A nanobody has to hold a patch of β-sheet where small apolar side chains alternate with hydroxyls and charges of both signs. Grease alone leaves the polar groups unsatisfied, and polarity alone wastes the apolar surface. How should each position be filled? We follow one design through a series of candidates, each built on the best design so far, which we call the incumbent. The structures are computational models, and the outcomes too were determined computationally, from scores of the modelled interface and not by experiment.

The target is a DOMON-like domain-containing protein from Sphingomicrobium, perhaps shown as a single domain: MPIALTAHPDHPTDAVRGISVDLRGDEEGVALAYHLDGDLDRIKLPEMGTLRREDRLWRSTCFEMFLRHGNVGYREYNFAPDGRWSAYRFGSYRHARSNLPNRCSIVTARVEDGYTLSARVMGQGLAGHDIGLSVIVEEQDGTKSFWAVKHPPGKADFHNEACFALSGDDY
The starting nanobody, numbered sequentially along the chain rather than by an antibody scheme: QVQLQESGGGLVQAGGSLRLSCAASGSISGFTAWTWYRQAPGKQREWVATMIGGWFIRYASSVEGRFTLSRDNAKNTVYLQMNSLKPEDTAVYYCNLKQQVGDYWGQGTQVTVSS

Modelled complex:
Amino acid sequence: MPIALTAHPDHPTDAVRGISVDLRGDEEGVALAYHLDGDLDRIKLPEMGTLRREDRLWRSTCFEMFLRHGNVGYREYNFAPDGRWSAYRFGSYRHARSNLPNRCSIVTARVEDGYTLSARVMGQGLAGHDIGLSVIVEEQDGTKSFWAVKHPPGKADFHNEACFALSGDDY
Amino acid sequence: QVQLQESGGGLVQAGGSLRLSCAASGSISGFTAWTWYRQAPGKQREWVATMIGGWFIRYASSVEGRFTLSRDNAKNTVYLQMNSLKPEDTAVYYCNLKQQVGDYWGQGTQVTVSS
């Protein structure tokens, strides 16, 4: 059953009707499929290019997964429409960032009135983790919306512990 | 380079069934998405079903519950089992394979459902 994301109320959009995520773990890693329903011509969704690790993906449309195991730091995975990805470990809230060795793969497709970005993270497990799922959508006019399972009070902040609202044991 | 060949189309009475196949030749590697589209005369191409990575499968609302997408990894082939066919399902059905590098299309197979 796909997980519905909620738009942050401070960043409304009429170009995106909804975002949902399928999430599954197996012995080889984690697979995700983000489905974006909306007016795709108004959204920045560049075509798939070469798969590569790159920083600062949040500057445009970006699909994300956060994982926390216990009370020691967390992981952030980012996937861009054009095949760029990043994988980070943080020692604490937004601090002590380092690259993870996990490899990521991305495939995208345009479907009925929608767009799917699917990602695979090799070597990542879900059991015992709290999970945050989020998407940043940039529109052609520069408007951004911020989508998450749960938002903290105030400004959008996907690193906030309140966003880690799912249990990996359920996936 | 990958080449796709659809097969399994034909003429069938309403309520009947068909099984479409899409076989890939050439090098297939990595994480993939297999998609079926269809196009009826005078209409725009319509998405039917997508399988990503062999586990995530989505269907258009018009076919959900009637069509089943499956894959045989050993044969690099996907299947679209179409049950309870309706005249509205009449179309040329196209297979699409997206890989990390490469976006491939078959030439299509005709499905005609008579009332």

On the target, the strands supply Asp22, Arg24, Ala31, Leu32, Ala33, His35, the run from Ser105 to Val111, and Thr116 to Arg120. Loops add Met48, Gly49, Leu51 and Glu112. On the binder, Phe31 in CDR1 packs across Ser105, Ile106, Val107, Ser118, Ala119 and Arg120. From CDR2, Ile52 covers Thr116 and Ser118, Trp55 covers Asp22, Arg24 and Ala31, Phe56 covers Asp22 and Ala33, and Arg58 hydrogen-bonds to His35. Gln100 in CDR3 reaches Leu51 and the backbone of Ile106. In the framework, Trp47 rests on Val111 and Glu112, while the Tyr37 side chain hydrogen-bonds to the backbone of Arg110.

The first candidate carries the mutations T50D and R58Q, both in CDR2. It ranks far lower than the incumbent, which stays. Thr50 makes only slight contact with the target's Val111, whereas Arg58 packs on His35 and hydrogen-bonds to it. The model gives no reliable placement for the new side chains, so their contacts can't be read. One plausible factor is that Gln is shorter than Arg and uncharged, but the two mutations are not separated.

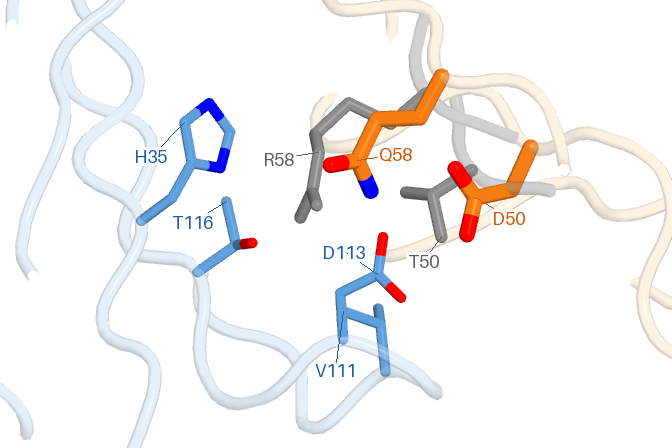
Close-up of R58Q and T50D, with old side chains gray, new ones orange and the target's His35, Val111, Asp113 and Thr116 blue. The close-ups each come from a single predicted structure, whose polar contacts are dashed; a bond that most other predictions lack is treated as absent in the text.

Next come T32L in CDR1 and I52Q, W55M and R58S in CDR2. Together they are expected to hurt, and the incumbent is kept. Thr32 only grazes Val107, but the other positions hold real contacts: Ile52 on Thr116 and Ser118, Trp55 on Asp22, Arg24 and Ala31, Arg58 on His35. Again the new pose is too uncertain to interpret. Met offers less aromatic surface than Trp, which may contribute.

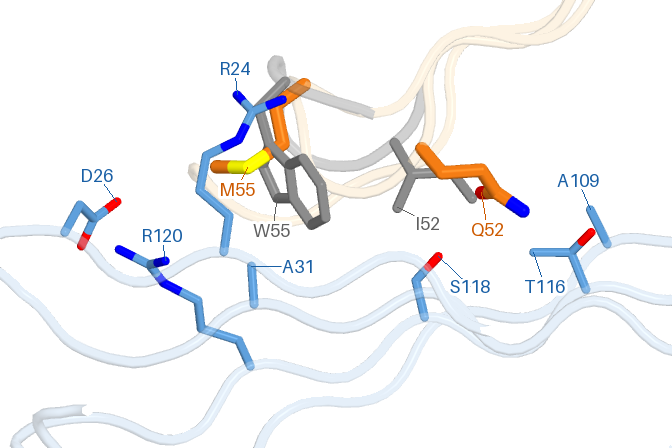
Close-up of W55M and I52Q beside the target's Arg24, Asp26, Ala31, Ala109, Thr116, Ser118 and Arg120.

Another candidate pairs I52K with W55I. Predicted binding is greatly reduced, so neither mutation is carried forward. Both positions pack on the target in the incumbent, and no trusted pose shows what replaces that packing. Lys puts a charge where an apolar side chain sat, and Ile lacks the indole of Trp; either change could be costly.

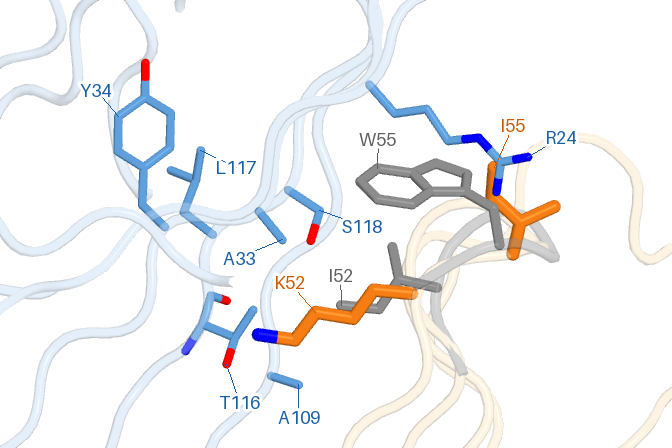
Close-up of W55I and I52K, the variant laid onto the earlier design's pose, with the target's Arg24, Ala33, Tyr34, Ala109, Thr116, Leu117 and Ser118.

In CDR3, K98R is tried by itself. Predicted affinity is about the same, and the incumbent remains. Lys98 touches Val107, Thr108 and Ala109 only lightly. Arg98 forms a salt bridge with the target's Glu47, and its side chain hydrogen-bonds to the backbone of Thr108. The contacts don't explain why these additions bring no predicted gain.

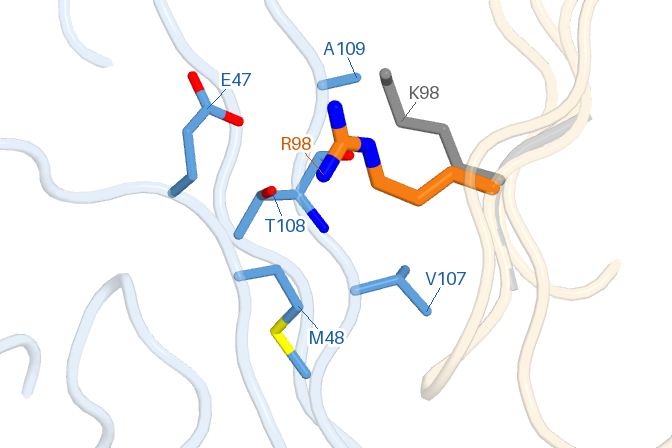
Close-up of K98R beside the target's Glu47, Met48, Val107, Thr108 and Ala109.

T32N and Q100E are then made together. This candidate ranks level with the incumbent and is not adopted. Asn32 keeps the light touch on Val107. Gln100 gives up its hydrogen bond to the backbone of Ile106, while Glu100 gains one to Ser105 and still packs on Leu51. One polar contact has replaced another, which may be why little changes.

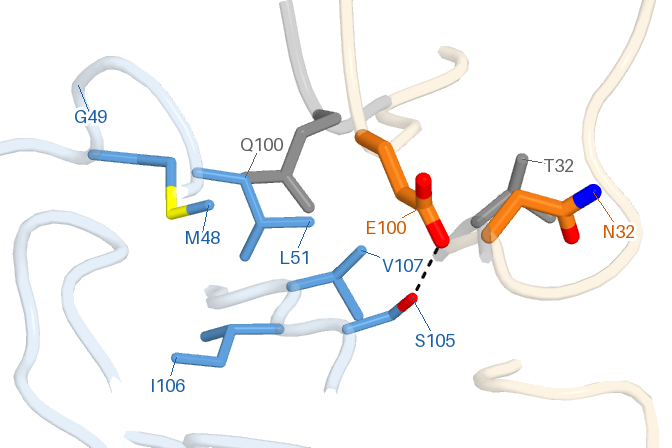
Close-up of Q100E and T32N beside the target's Met48, Gly49, Leu51, Ser105, Ile106 and Val107.

The following candidate combines F31Y and T32P in CDR1 with F56S and R58S in CDR2. It is predicted to bind far more weakly, and the incumbent stands. Phe31 and Phe56 both pack on the target, on Ser105 to Val107 and Ser118 to Arg120 for the first, on Asp22 and Ala33 for the second. The altered interface is not modelled with confidence. Ser56 has no ring to replace that of Phe56, a likely loss, though Tyr31 can't be judged in this company.

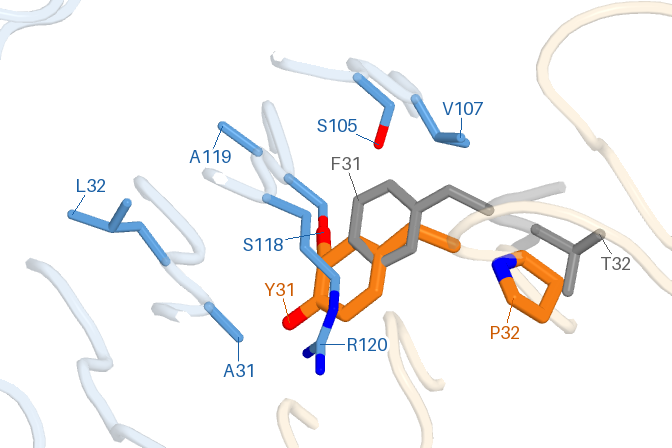
Close-up of F31Y and T32P beside the target's Ala31, Leu32, Ser105, Val107, Ser118, Ala119 and Arg120.

F31L and T32V change neighbours in CDR1. Predicted binding is essentially unchanged, and the incumbent holds its place. Leu31 still packs on Ile106, Val107, Ser118 and Ala119 but leaves Ser105 and Arg120. Elsewhere Trp55 gains Ala33 and Phe56 gains Thr116, so the losses and gains may offset each other.

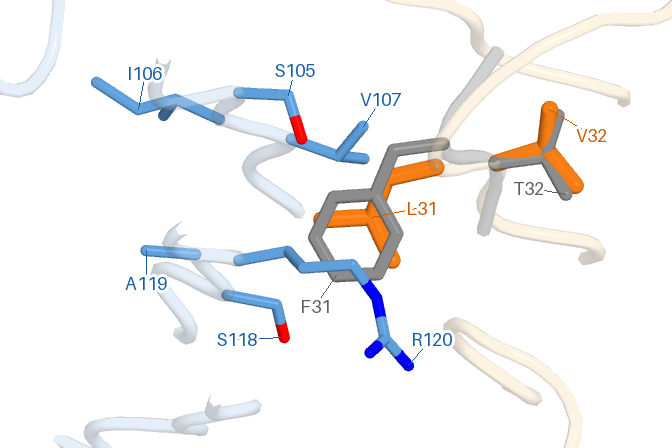
Close-up of F31L and T32V beside the target's Ser105, Ile106, Val107, Ser118, Ala119 and Arg120.

F31N, T50I, W55N and K98Y spread across all three CDRs. The candidate ranks far lower and is dropped. It replaces Phe31 and Trp55, which pack broadly, along with Thr50 and Lys98, whose contacts are lighter, and the model can't place the new side chains securely. Asn55 lacks the aromatic surface of Trp55, a probable part of the problem.

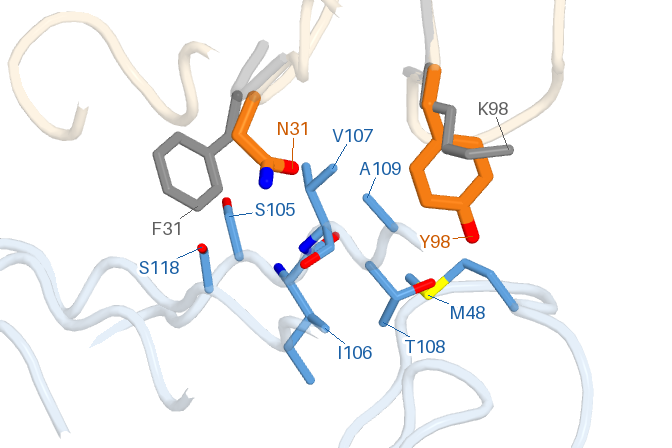
Close-up of F31N and K98Y, the variant laid onto the earlier design's pose, with the target's Met48, Ser105, Ile106, Val107, Thr108, Ala109 and Ser118.

F31G, A33S, T50N and K98I form another set of four. These mutations are expected to hurt badly, and the incumbent is retained. Ala33, Thr50 and Lys98 have only light contacts to lose; Phe31 has extensive ones. No dependable pose emerges. Gly31 has no side chain to pack with, probably a serious loss, but the shares of the others remain unknown.

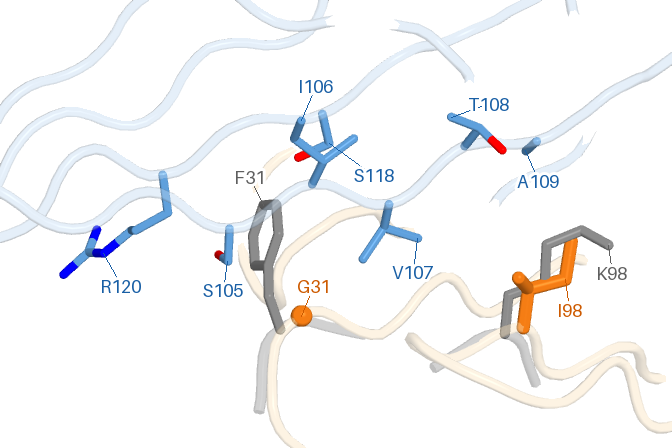
Close-up of F31G and K98I beside the target's Ser105, Ile106, Val107, Thr108, Ala109, Ser118 and Arg120.

W55Y and F56M alter adjacent positions in CDR2. Predicted affinity falls sharply, and the incumbent stays. Trp55 packs on Asp22, Arg24 and Ala31, and Phe56 on Asp22 and Ala33; the new arrangement is unresolved. Tyr is a smaller aromatic than Trp, and Met has no ring at all, so reduced aromatic surface is a reasonable suspect.

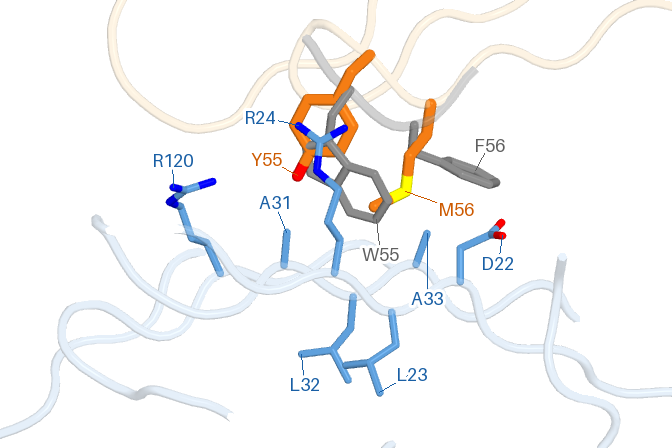
Close-up of W55Y and F56M beside the target's Asp22, Leu23, Arg24, Ala31, Leu32, Ala33 and Arg120.

T32V now appears alone. It ranks about equal to the incumbent, which is kept. Both Thr32 and Val32 only brush Val107. The side chains are similar in size, and with so slight a contact the lost hydroxyl seems to matter little.

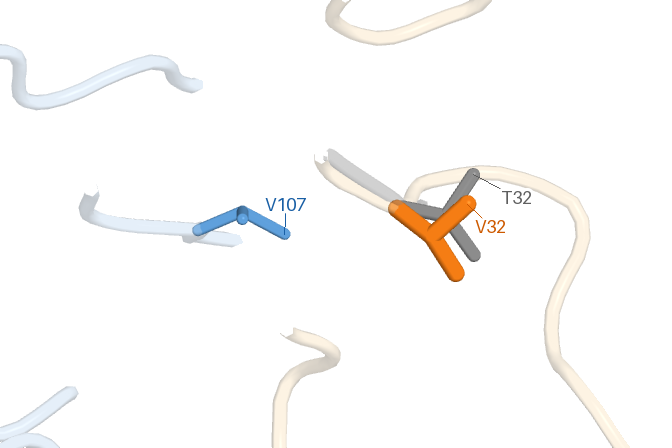
Close-up of T32V beside the target's Val107.

F31H is also a single mutation. It is predicted to bind far more tightly, and becomes the new incumbent. His31 keeps all the packing of Phe31, from Ser105 to Val107 and from Ser118 to Arg120, and adds hydrogen bonds to Ser105 and Ser118. Ile52 also gains Val107 and Thr108, and Trp55 gains Ala33. The likely advantage is a ring that is both aromatic and polar, suited to a patch that mixes apolar side chains with hydroxyls.

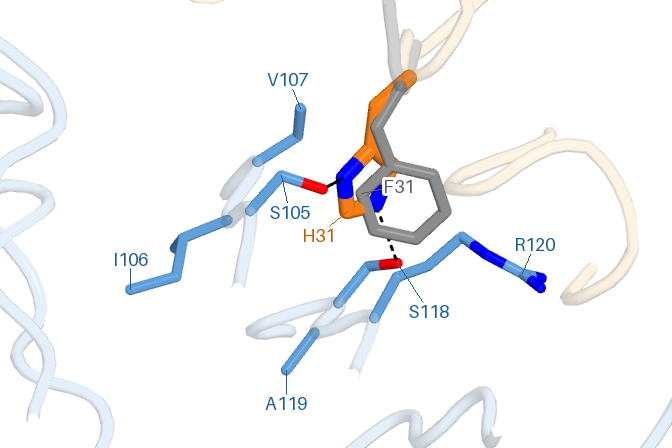
Close-up of F31H beside the target's Ser105, Ile106, Val107, Ser118, Ala119 and Arg120.

With His31 in place, T32N and F56Y are introduced together. The candidate ranks higher, so both mutations are carried forward. Asn32 touches Val107 as lightly as Thr32 did, and Tyr56 packs on Asp22, Ala33 and Thr116 just as Phe56 does in this incumbent. The listed contacts therefore don't account for the gain, nor do they divide it between the two. What is clear is that Tyr keeps the aromatic ring while adding a hydroxyl.

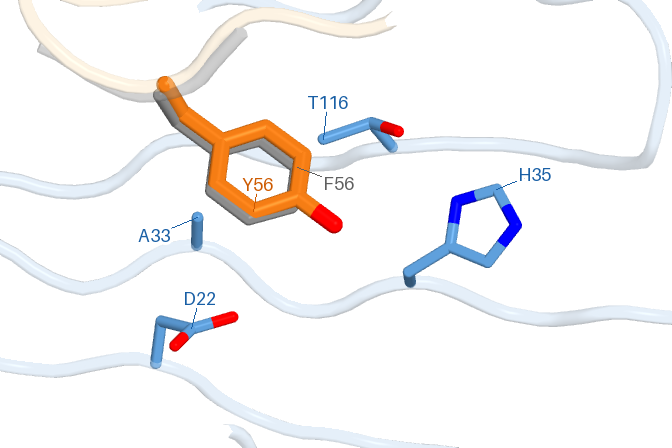
Close-up of F56Y beside the target's Asp22, Ala33, His35 and Thr116.

I52P, G53E and Y59D in CDR2 join K98R in CDR3. Predicted binding is reduced, and the incumbent is unchanged. Pro52 keeps Thr116 but loses Val107, Thr108 and Ser118. Glu53 swaps a backbone hydrogen bond to Arg120 for a salt bridge with it and a hydrogen bond to Ser118. Arg98 hydrogen-bonds to the backbone of Thr108, and position 59 has no steady contact either way. Tyr56 also leaves Thr116, and Ser61 loses its hydrogen bonds to Glu112. The new polar contacts perhaps fail to repay the lost packing and hydrogen bonds.

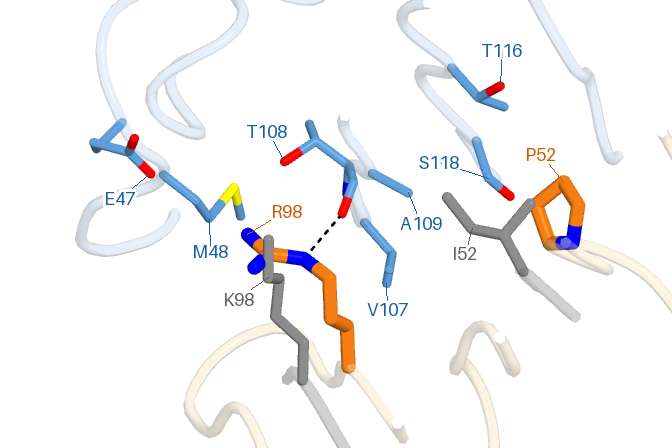
Close-up of I52P and K98R beside the target's Glu47, Met48, Val107, Thr108, Ala109, Thr116 and Ser118.

S29F and W34R in CDR1 are combined with V101G and G102D in CDR3. This candidate is expected to help: it ranks higher, and all four mutations enter the incumbent. None of the original residues has a steady contact with the target, and of the new ones only Gly101 comes near, lightly touching Met48 and Gly49. Meanwhile Ile52 loses Thr108, and Gln100 loses both Leu51 and the backbone of Ile106. The contacts don't explain the improvement, and no single mutation can claim it.

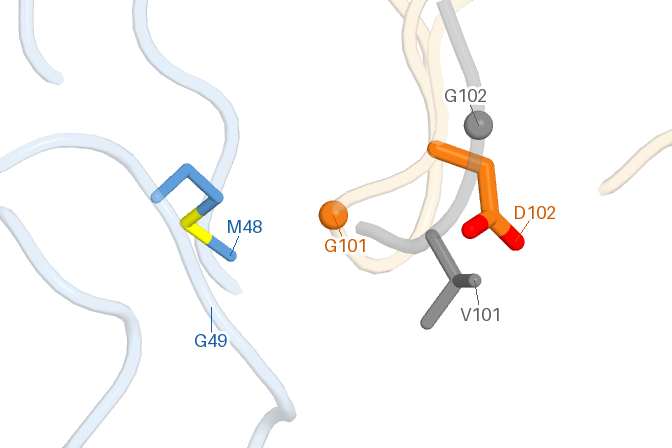
Close-up of V101G and G102D beside the target's Met48 and Gly49.

N32S, A33Y, I52V and R58T are tried on this background. Predicted affinity falls a long way, and the incumbent survives. Ile52 packs here on Val107, Thr116 and Ser118, Asn32 and Ala33 lightly touch Val107, and Arg58 no longer has a steady contact. The replacements have no trustworthy placement. Tyr33 is much bulkier than Ala33 and may not fit, but the set doesn't isolate it.

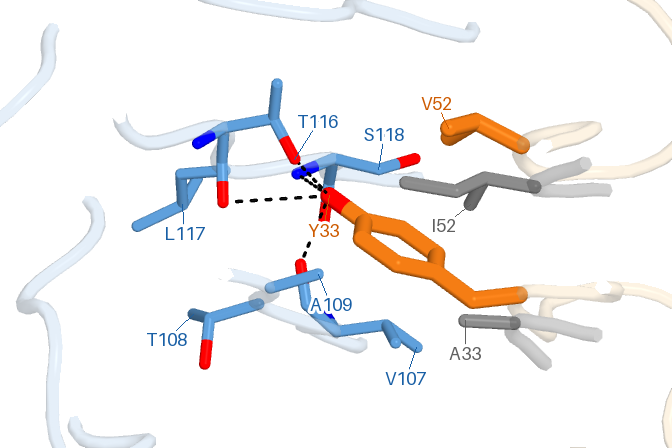
Close-up of A33Y and I52V beside the target's Val107, Thr108, Ala109, Thr116, Leu117 and Ser118.

Y56L and G101L come as a pair. The candidate is predicted to bind far more weakly and is set aside. Leu56 keeps Asp22 and gains His35 but loses Ala33 and Thr116, while Leu101 packs on Gly49. Gly53 gains a backbone hydrogen bond to Arg120, yet Ile52 drops Val107 and Ser118, and Trp55 drops Leu32. Losing the ring at position 56 may matter, although G101L could share the blame.

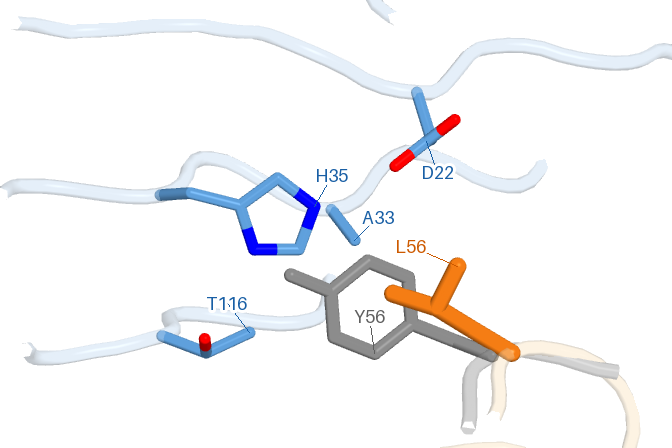
Close-up of Y56L beside the target's Asp22, Ala33, His35 and Thr116.

K98R returns, alone, on the current background. Predicted binding is unchanged, and Lys98 stays. Arg98 hydrogen-bonds to the backbone of Thr108, where Lys98 only lightly touches Val107 and Thr108. Both side chains are positively charged, which may be why the exchange is nearly neutral.

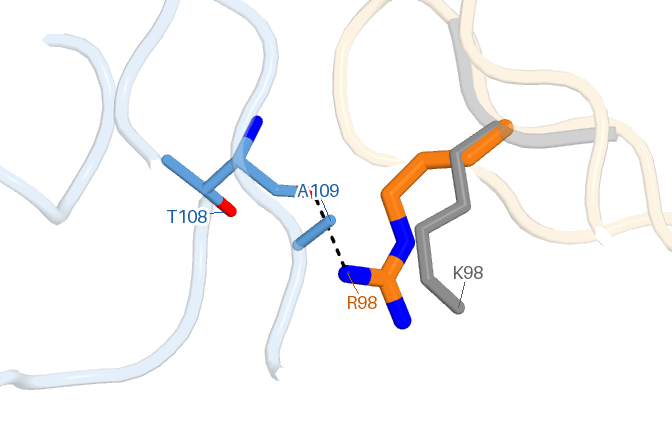
Close-up of K98R beside the target's Thr108 and Ala109.

The best design overall is the incumbent carrying S29F, F31H, T32N, W34R, F56Y, V101G and G102D, which ranks far higher than the start: QVQLQESGGGLVQAGGSLRLSCAASGSIFGHNARTWYRQAPGKQREWVATMIGGWYIRYASSVEGRFTLSRDNAKNTVYLQMNSLKPEDTAVYYCNLKQQGDDYWGQGTQVTVSS

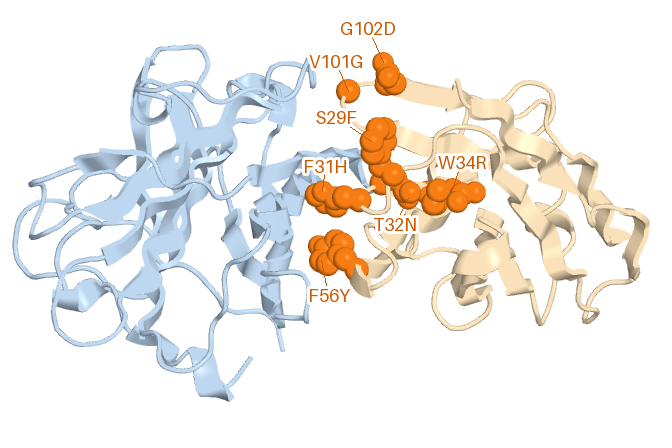
The whole final complex, target pale blue and binder pale orange, with side chains that differ from the start as orange spheres.

What, then, does this target want from a binder? The predictions favor His at position 31, where a polar aromatic ring can pack across the strands and hydrogen-bond to Ser105 and Ser118. This is the clearest lesson, because F31H was tested alone. Leu31 looks tolerable in place of Phe31, while Gly, Asn and Tyr appear only in losing combinations.

Position 55 favors Trp, packed along Asp22, Arg24 and Ala31 to Ala33; every replacement ranks lower, though always with other mutations. Position 56 favors an aromatic residue: Tyr is in a winning pair, whereas Ser, Met and Leu are in losing groups. Ile52 is best left alone, since Gln, Lys, Pro and Val all accompany losses, but none is isolated. Trp47 on Val111 and Glu112, and Ser61 hydrogen-bonded to Glu112, complete the predicted interface and were never varied.

Position 98 accepts Lys or Arg about equally, and position 32 accepts Thr or Val, with Asn part of the best design. The changes at 29, 34, 101 and 102 are worth keeping as a set, without a contact-based reason. The main things to avoid are stripping aromatic surface from CDR2 and assuming that an added salt bridge or hydrogen bond must improve predicted affinity.